The target is a bacterial transcriptional regulator of the XRE family.

Target sequence: MNGHNEITIEEGGANVYADLGYTDAAEMQRKSQLAGEIARAIKARRLTQEDAATLLGIDQSKVSRITRGQFRGVSEAKLLELVARLGHDVKIVVGPVRRRAGKIELQFA

Starting minibinder sequence: SRVLRRLEAIYVLLEALRPYMEGNPEWRRLYRMARELIEEAKRGITPEVIRKYRELKRRLRELLKSVKDEGLIEAILAYVAQYIEAHRRAQ

A model of the two together, with the target as the first chain:
């Protein structure tokens, strides 16, 4: 059976959660990107975990879990809030309607 | 190609598992299989490459299910996802 519509050699990055059969793969991929930026920003500012917890308004154990990749139980909305507290302006733009299911992507400037 | 990039992601995942699983025979077999399949895929995406890629994914899923430390698996997957994204953006 041939189910493809086109062949792309330089398609975008893999989603490891999708490859492993996670049903929430797209959400997990977006959460991983947000968590990665939170960890990067904490490191770039040389914040201790205690100082990061204060800045972010969450306890130290949650900072540790998020930066170590244990963020499945943290909502995407919460992660966006934390990214904003670290100094990012977050703007959500809903693009034009498509004739196929749209997709949700994060784009860092 | 898409298959090659997915194989490379699997390879990164297997490398990230090394400190915890290098003594595990299945990890060693999957690691070798992934390396060999990447080189095979560079020469062309054939039906045999696709079959091996699907088998590799299936066995990797089973290996990961055998790990009781769910927090460890979550951390490794996040690392892999972030690693791949960082290298994609750097291009």
């Amino acid at each position: 059976m041939n189910g493809h519509n086109e062949i792309t050699i330089e398609e975008g990055g893999a989603n490891v959660y999708a490859d492993l059969g996670y049903t929430d793969a797209a959400e997990m991929q977006r959460k991983s990107q947000l968590a990665g930026e939170i960890a990067r920003a904490i490191k770039a500012r040389r914040l201790t975990q205690e100082d990061a917890a204060t800045l972010l308004g969450i306890d130290q154990s949650k900072v540790s879990r998020i930066t170590r990749g244990q963020f499945r139980g943290v909502s995407e909305a919460k992660l966006l809030e934390l990214v904003a507290r670290l100094g990012h302006d977050v703007k959500i733009v809903v693009g034009p309607v498509r004739r196929r299911a749209g997709k949700i992507e994060l784009q860092f400037a | 190609s898409r298959v090659l990039r997915r194989l490379e992601a699997i390879y990164v995942l297997l490398e990230a598992l090394r400190p915890y699983m290098e003594g595990n025979p299945e990890w060693r077999r999957l690691y070798r299989m992934a390396r060999e399949l990447i080189e095979e895929a560079k020469r062309g995406i054939t039906p045999e490459v696709i079959r091996k890629y699907r088998e590799l994914k299936r066995r990797l899923r089973e290996l990961l299910k055998s790990v009781k430390d769910e927090g460890l698996i979550e951390a490794i997957l996040a690392y892999v996802a972030q690693y791949i994204e960082a290298h994609r953006r750097a291009q």

All structures and outcomes described here were computed at the binding interface, not measured.

## Variant 1

Predicted affinity for the target was reduced after Ala78→Ser/Val80→Ala/Glu85→Ala, all in binder helix 4. Ser78 gained a backbone hydrogen bond to target Tyr17 but lost alanine's contact with Phe71. Ala80 no longer reached target Val16, and Ala85 gave up a hydrogen bond to target Gln33. The lost contacts probably outweighed the gains, and the starting design remained the parent sequence.

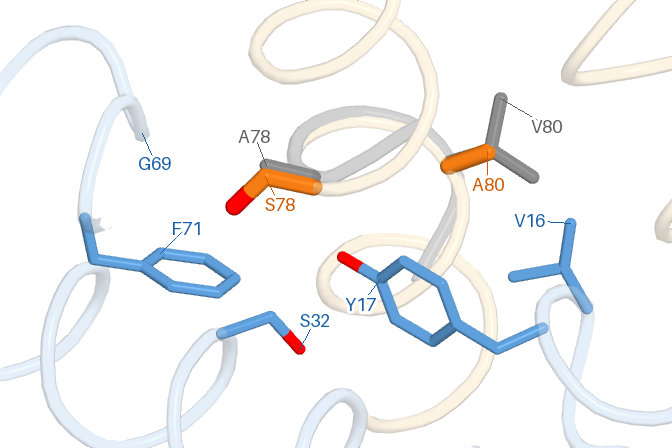
Ala78→Ser/Val80→Ala, with old side chains in gray, new ones in orange, and target residues including Val16, Tyr17 and Phe71 in blue. In every panel, a dashed line is a polar contact in that particular model; some don't hold up in repeat predictions, and the text doesn't count them.

## Variant 2

According to the model, Leu72→Ser/Leu77→Gln in helix 4 likely diminished binding greatly. Position 72 made no lasting contact before or after. Leu77, however, had nestled among target Val16, Tyr17, Leu20 and Tyr22, whereas Gln77 met only Tyr17 and Phe71, and the binder docked differently. A polar amide probably suited this hydrophobic patch poorly.

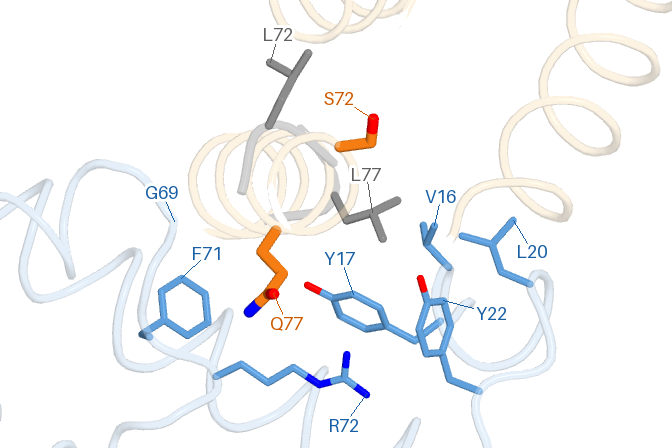
Leu72→Ser/Leu77→Gln, shown with target Val16, Tyr17, Leu20 and Tyr22.

## Variant 3

Where Ala9→Tyr/Ala75→Leu/Glu85→Ile was introduced, computed affinity fell steeply. Tyr9 in helix 1 rested against target Ala14, while Leu75 in helix 4 only grazed target Gln70. Ile85 still touched target Gln33 but could not hydrogen-bond to it. Binder Leu77 also lost target Leu20, and binder Gln82 its bond to target Ser32, suggesting that the new side chains unsettled helix 4.

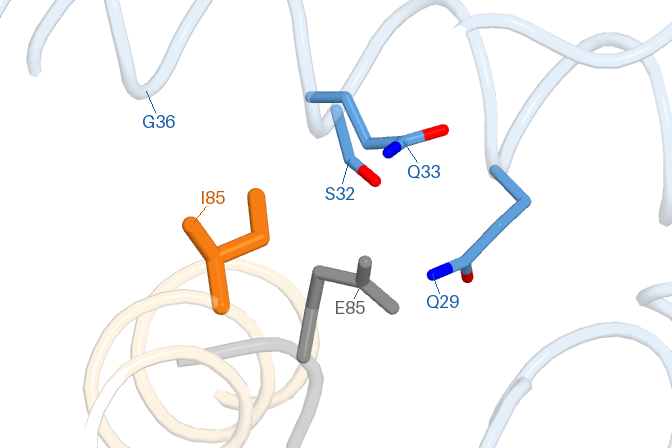
Glu85→Ile beside target Gln29, Ser32 and Gln33.

## Variant 4

In terms of predicted binding, Arg6→Thr/Arg88→Trp was a step backward from the parent sequence. Arg6 in helix 1 had lain against target Ala14, which the shorter threonine scarcely reached. Arg88 in helix 4 had touched target Gly12, whereas tryptophan found no steady partner. Either loss could have contributed.

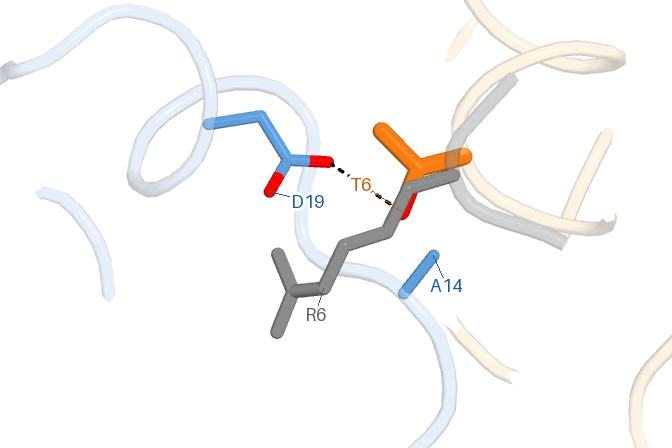
Arg6→Thr near target Ala14 and Asp19.

## Variant 5

Against the parent sequence, Leu64→Phe/Gln82→Phe was predicted to bind far more weakly. Phe64 in helix 3 kept the contact with target Leu20. Phe82 in helix 4 exchanged a hydrogen bond to the target's Ser32 backbone for new packing against Ala35 and Phe71. The binder shifted, perhaps to accommodate the rings, and its Glu85 lost the bond to target Gln33.

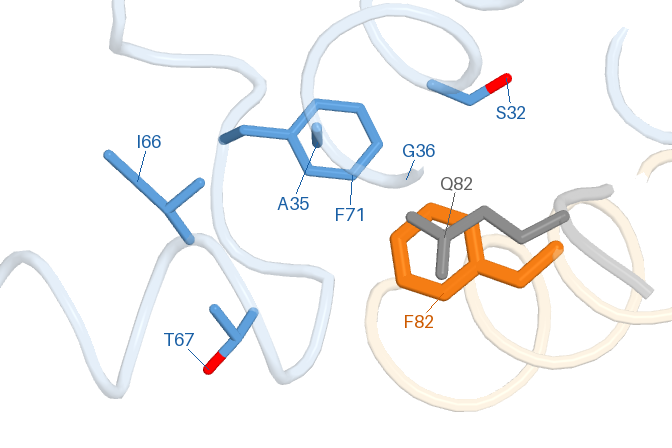
Gln82→Phe among target Ser32, Ala35, Gly36 and Phe71.

## Variant 6

Modelled with the target, the Arg2→Val/Leu77→Glu variant seemed a far weaker binder. No reliable binding arrangement emerged, so its contacts could not be read. In the parent sequence, Arg2 in helix 1 had touched target Glu11 and Leu77 had filled the hydrophobic patch, where burying a carboxylate would probably be costly.

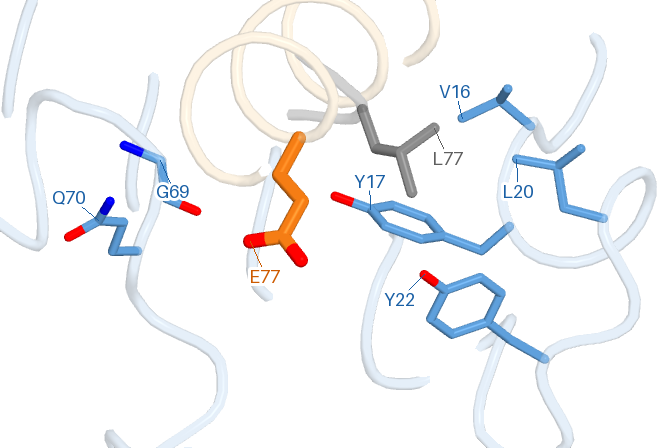
Leu77→Glu laid onto the parent's pose, with target Val16, Tyr17, Leu20 and Tyr22.

## Variant 7

Predicted affinity improved after Leu60→Ile/Ala75→Ser. Ala75 had only brushed the target, but Ser75 formed hydrogen bonds to target Gln70 and the backbone of Arg68. Ile60 in helix 3 largely withdrew from target Leu20. The small hydroxyl, well suited to a polar site, was therefore the likelier cause, although neither mutation was tested alone. This variant became the parent sequence.

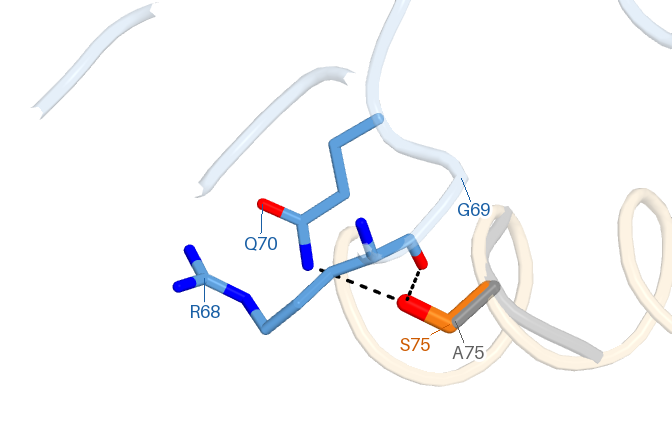
Ala75→Ser beside target Arg68, Gly69 and Gln70.

## Variant 8

The model indicated that Arg6→Gln/Leu77→Gln/Gln82→Phe likely weakened binding severely. The binder could not be placed with confidence. Arg6 had only skimmed the target in the new parent sequence, so the more plausible causes were the removal of Leu77 from the hydrophobic patch and of the Gln82 amide that bonded to target Ser32.

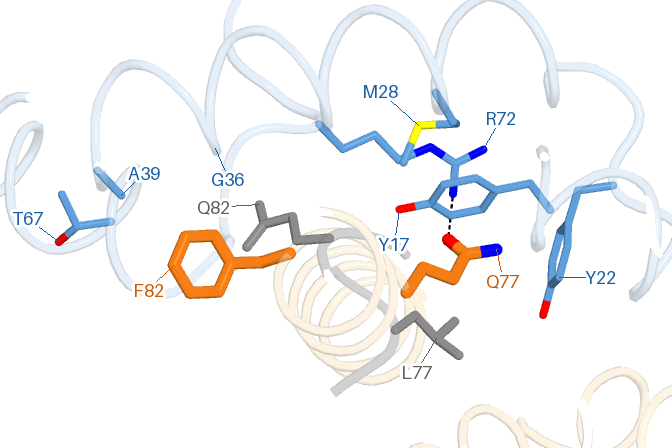
Leu77→Gln/Gln82→Phe with target Tyr17, Tyr22 and Gly36.

## Variant 9

With Arg2→Lys/Glu85→Arg, the binder's expected affinity slipped. Lys2 lost the hydrogen bonds that arginine had made to the backbone of target Glu10 and Glu11. Arg85 kept contact with target Gln33 and gained a salt bridge to Glu37, but also approached the target's Arg40. Repulsion there, or the lost bonds, may have outweighed the new ion pair.

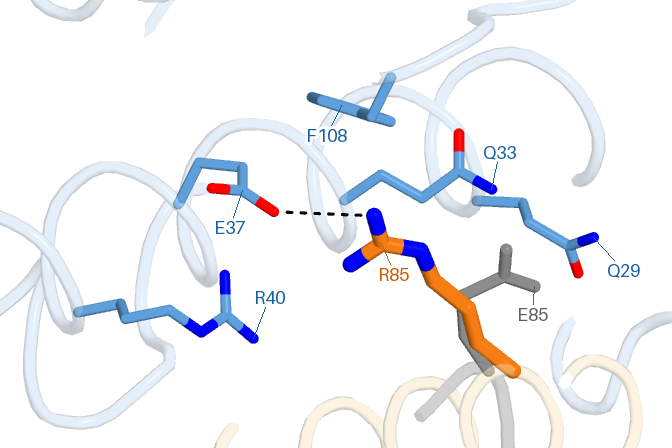
Glu85→Arg among target Gln33, Glu37, Arg40 and Phe108.

## Variant 10

For predicted binding, Arg6→Glu/Leu77→Gln was a long step backward from the parent sequence. The model gave no dependable complex. Glutamine again replaced a leucine that had covered target Tyr17, Leu20 and Tyr22, and Glu6 may have been repelled by target Glu11 and Asp19.

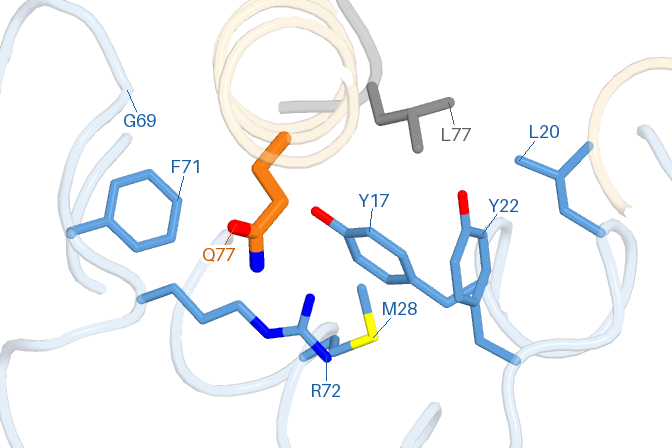
Leu77→Gln with target Tyr17, Leu20, Tyr22 and Phe71.

## Variant 11

Compared with the parent sequence, Leu77→Arg/Ala78→Ile was computed to bind much more weakly. Its placement on the target was uncertain, leaving only the old contacts as a guide. Arginine would bring a charge into the hydrophobic patch, while branched isoleucine might crowd the spot where Ala78 had fitted against target Gly69 and Phe71.

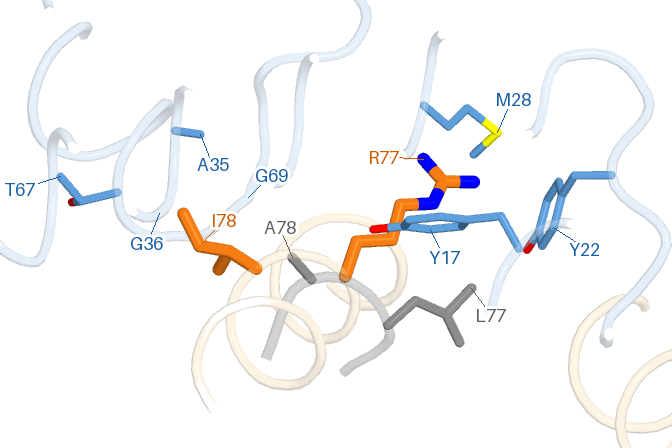
Leu77→Arg/Ala78→Ile with target Tyr17, Tyr22 and Gly69.

## Variant 12

In the modelled complex, Leu13→Phe/Lys57→Arg/Arg61→Phe appeared a far weaker binder. Phe13 in helix 1 still touched target Leu20, and Arg57 in helix 3 still touched target Asp19. Nearby, Phe61 met target Tyr22 instead of Leu20 and lost arginine's hydrogen bond to the Asp19 backbone. Binder Leu64 and Leu77 also lost target Leu20, so disrupted packing around that residue probably outweighed new salt bridges elsewhere.

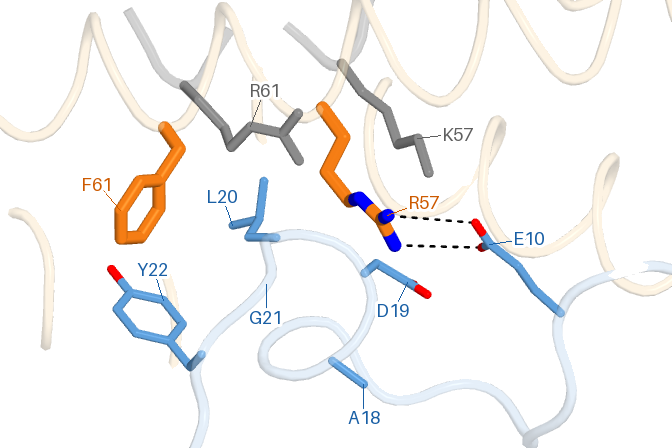
Lys57→Arg/Arg61→Phe beside target Asp19, Leu20 and Tyr22.

## Variant 13

Computed affinity for the target rose after Tyr53→Phe/Leu64→Met/Glu74→Asp. In helix 3, position 53 still hardly touched target Asp19, and Met64 preserved the contact with target Leu20. In helix 4, Glu74 had only skirted a target loop, whereas the shorter Asp74 lay against its Gln70 and formed a salt bridge with its Arg72. Binder Arg6 and Lys57 also gained salt bridges to target Asp19. Better charge pairing plausibly explained the gain, though no single mutation could be credited. All three were carried into the parent sequence.

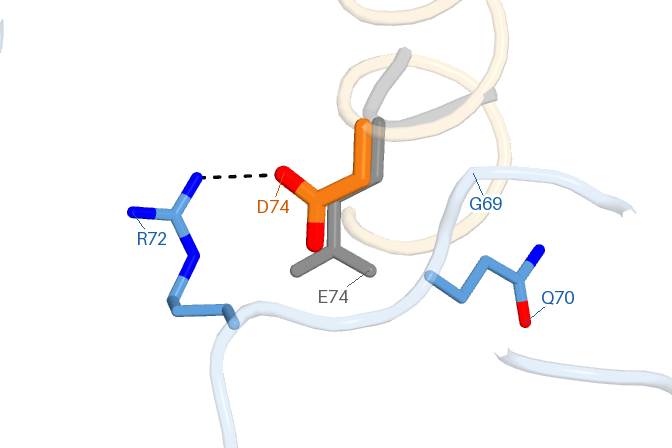
Glu74→Asp beside target Gly69, Gln70 and Arg72.

## Variant 14

By the model's account, Tyr83→Lys/His87→Met likely had no appreciable effect on binding. Although both positions lay in helix 4, neither held a steady contact with the target before or after mutation. The parent sequence was retained.

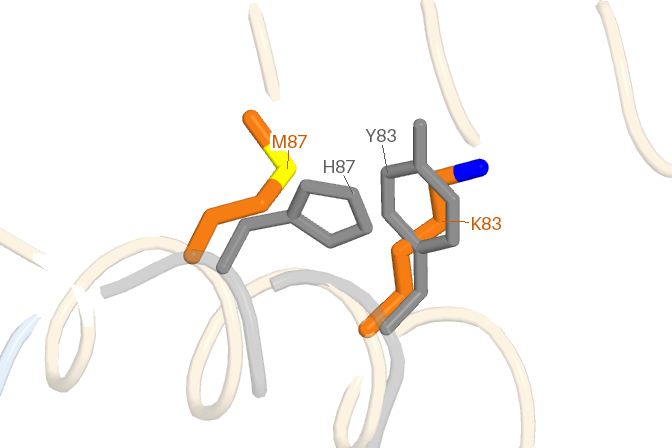
Tyr83→Lys/His87→Met, with no target residue close enough to draw.

## Variant 15

Where Leu7→Ile/Ile50→Val/Lys68→Pro was introduced, predicted affinity was preserved. These positions, in helix 1, helix 3 and a loop respectively, did not engage the target with either set of side chains, which probably explained the tolerance. The mutations were not kept.

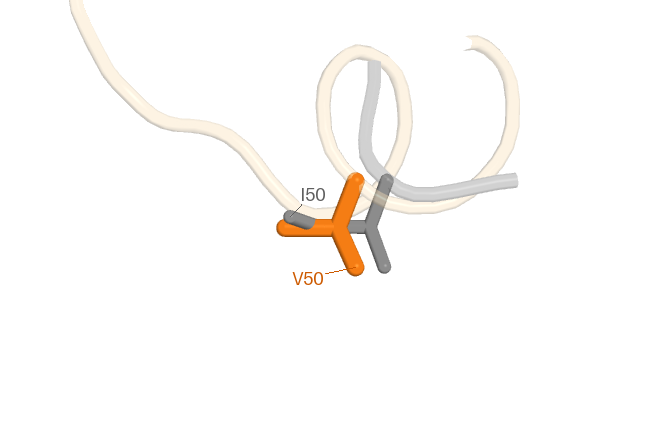
Ile50→Val, with no target residue within drawing range.

## Variant 16

In terms of computed binding, Arg2→Asn/Gly71→Gln/Gln82→Thr was a major setback relative to the parent sequence. Asn2 traded a salt bridge with target Glu11 for a hydrogen bond to the target's Gly13 backbone. In helix 4, Gln71 lost glycine's backbone bond to target Gln70, and Thr82 touched target Ala35 instead of bonding to Ser32. Binder Ser75 also lost its hydrogen bonds, suggesting that the helix no longer sat as closely against the target loop.

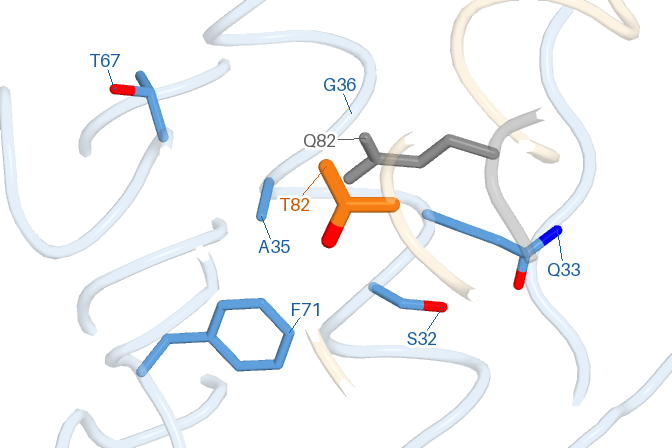
Gln82→Thr among target Ser32, Ala35 and Gly36.

## Variant 17

Set against the parent sequence, Arg6→Trp/Gln82→Ser/Arg88→Ile was far weaker in predicted binding. Trp6 spread over target Gly12, Gly13 and Ala14 and bonded to the Gly13 backbone, but forfeited the salt bridge to target Asp19. Ser82 was apparently too short to reach target Ser32, while position 88 had no regular partner either way. Binder Leu13 and Leu77 also lost contact with target Leu20 and Val16, respectively.

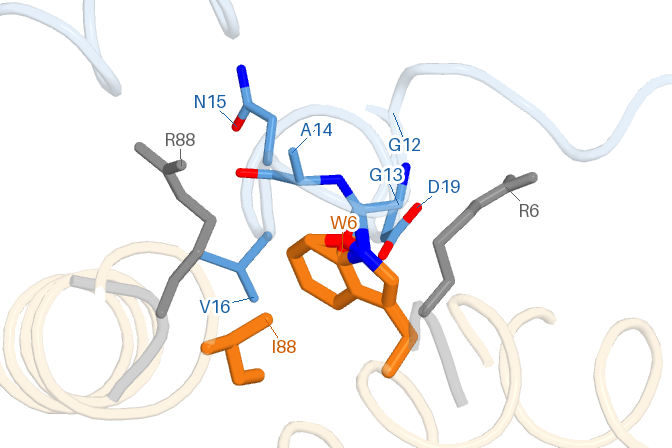
Arg6→Trp/Arg88→Ile with target Gly12, Gly13, Ala14 and Asp19.

## Variant 18

Modelled in complex with the target, the Arg29→Glu/Ser66→Thr variant seemed no different as a binder. Neither position 29 in helix 2 nor position 66 in helix 3 made sustained contact, which was probably why even a charge reversal mattered little. The parent sequence stood.

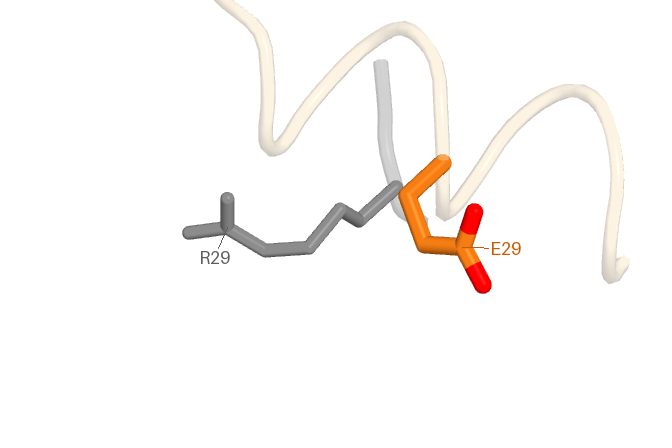
Arg29→Glu, with no target residue near enough to show.

## The resulting design

The best design combined Leu60→Ile/Ala75→Ser with Tyr53→Phe/Leu64→Met/Glu74→Asp. It was predicted to bind far better than the starting design, and its interface was modelled with confidence.

Final sequence: SRVLRRLEAIYVLLEALRPYMEGNPEWRRLYRMARELIEEAKRGITPEVIRKFRELKRRIRELMKSVKDEGLIDSILAYVAQYIEAHRRAQ

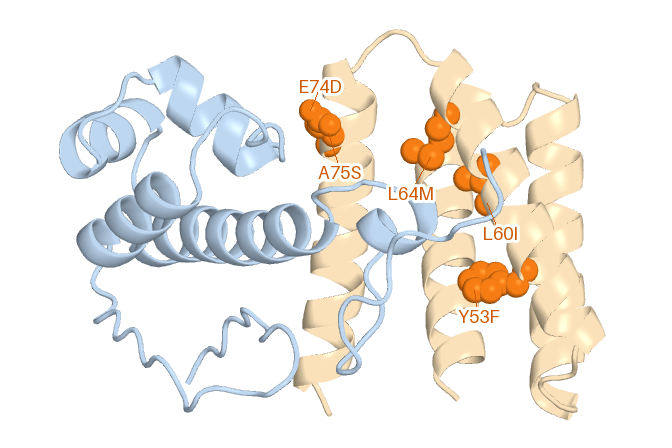
The whole final complex, with the target in pale blue, the binder in pale orange and side chains that differ from the start as orange spheres.

The predictions favored a binder that covered the target's Val16, Tyr17, Leu20 and Tyr22 with nonpolar side chains. Binder Leu77 lay at the center, supported by Leu13, Met64 and Val80, while the small Ala78 fitted against target Gly69 and Phe71.

Around this core, they favored polar groups of suitable reach and charge. Binder Gly71, Asp74 and Ser75 matched the target stretch from Arg68 to Arg72, and the longer Gln82 reached the backbone of target Ser32. Basic side chains served the acidic region: binder Arg2 paired with target Glu11, binder Arg6 and Lys57 paired with target Asp19, and binder Arg61 bonded to the target backbone at Asp19 and Leu20.

The predictions argued most strongly against polar or charged residues at position 77 and against replacing Gln82. Every such variant fared far worse, although each also carried other mutations. With the same caveat, they disfavored phenylalanine at the tested positions around target Leu20, as well as replacements of Glu85. Variants altered only at positions without target contacts left predicted binding about the same.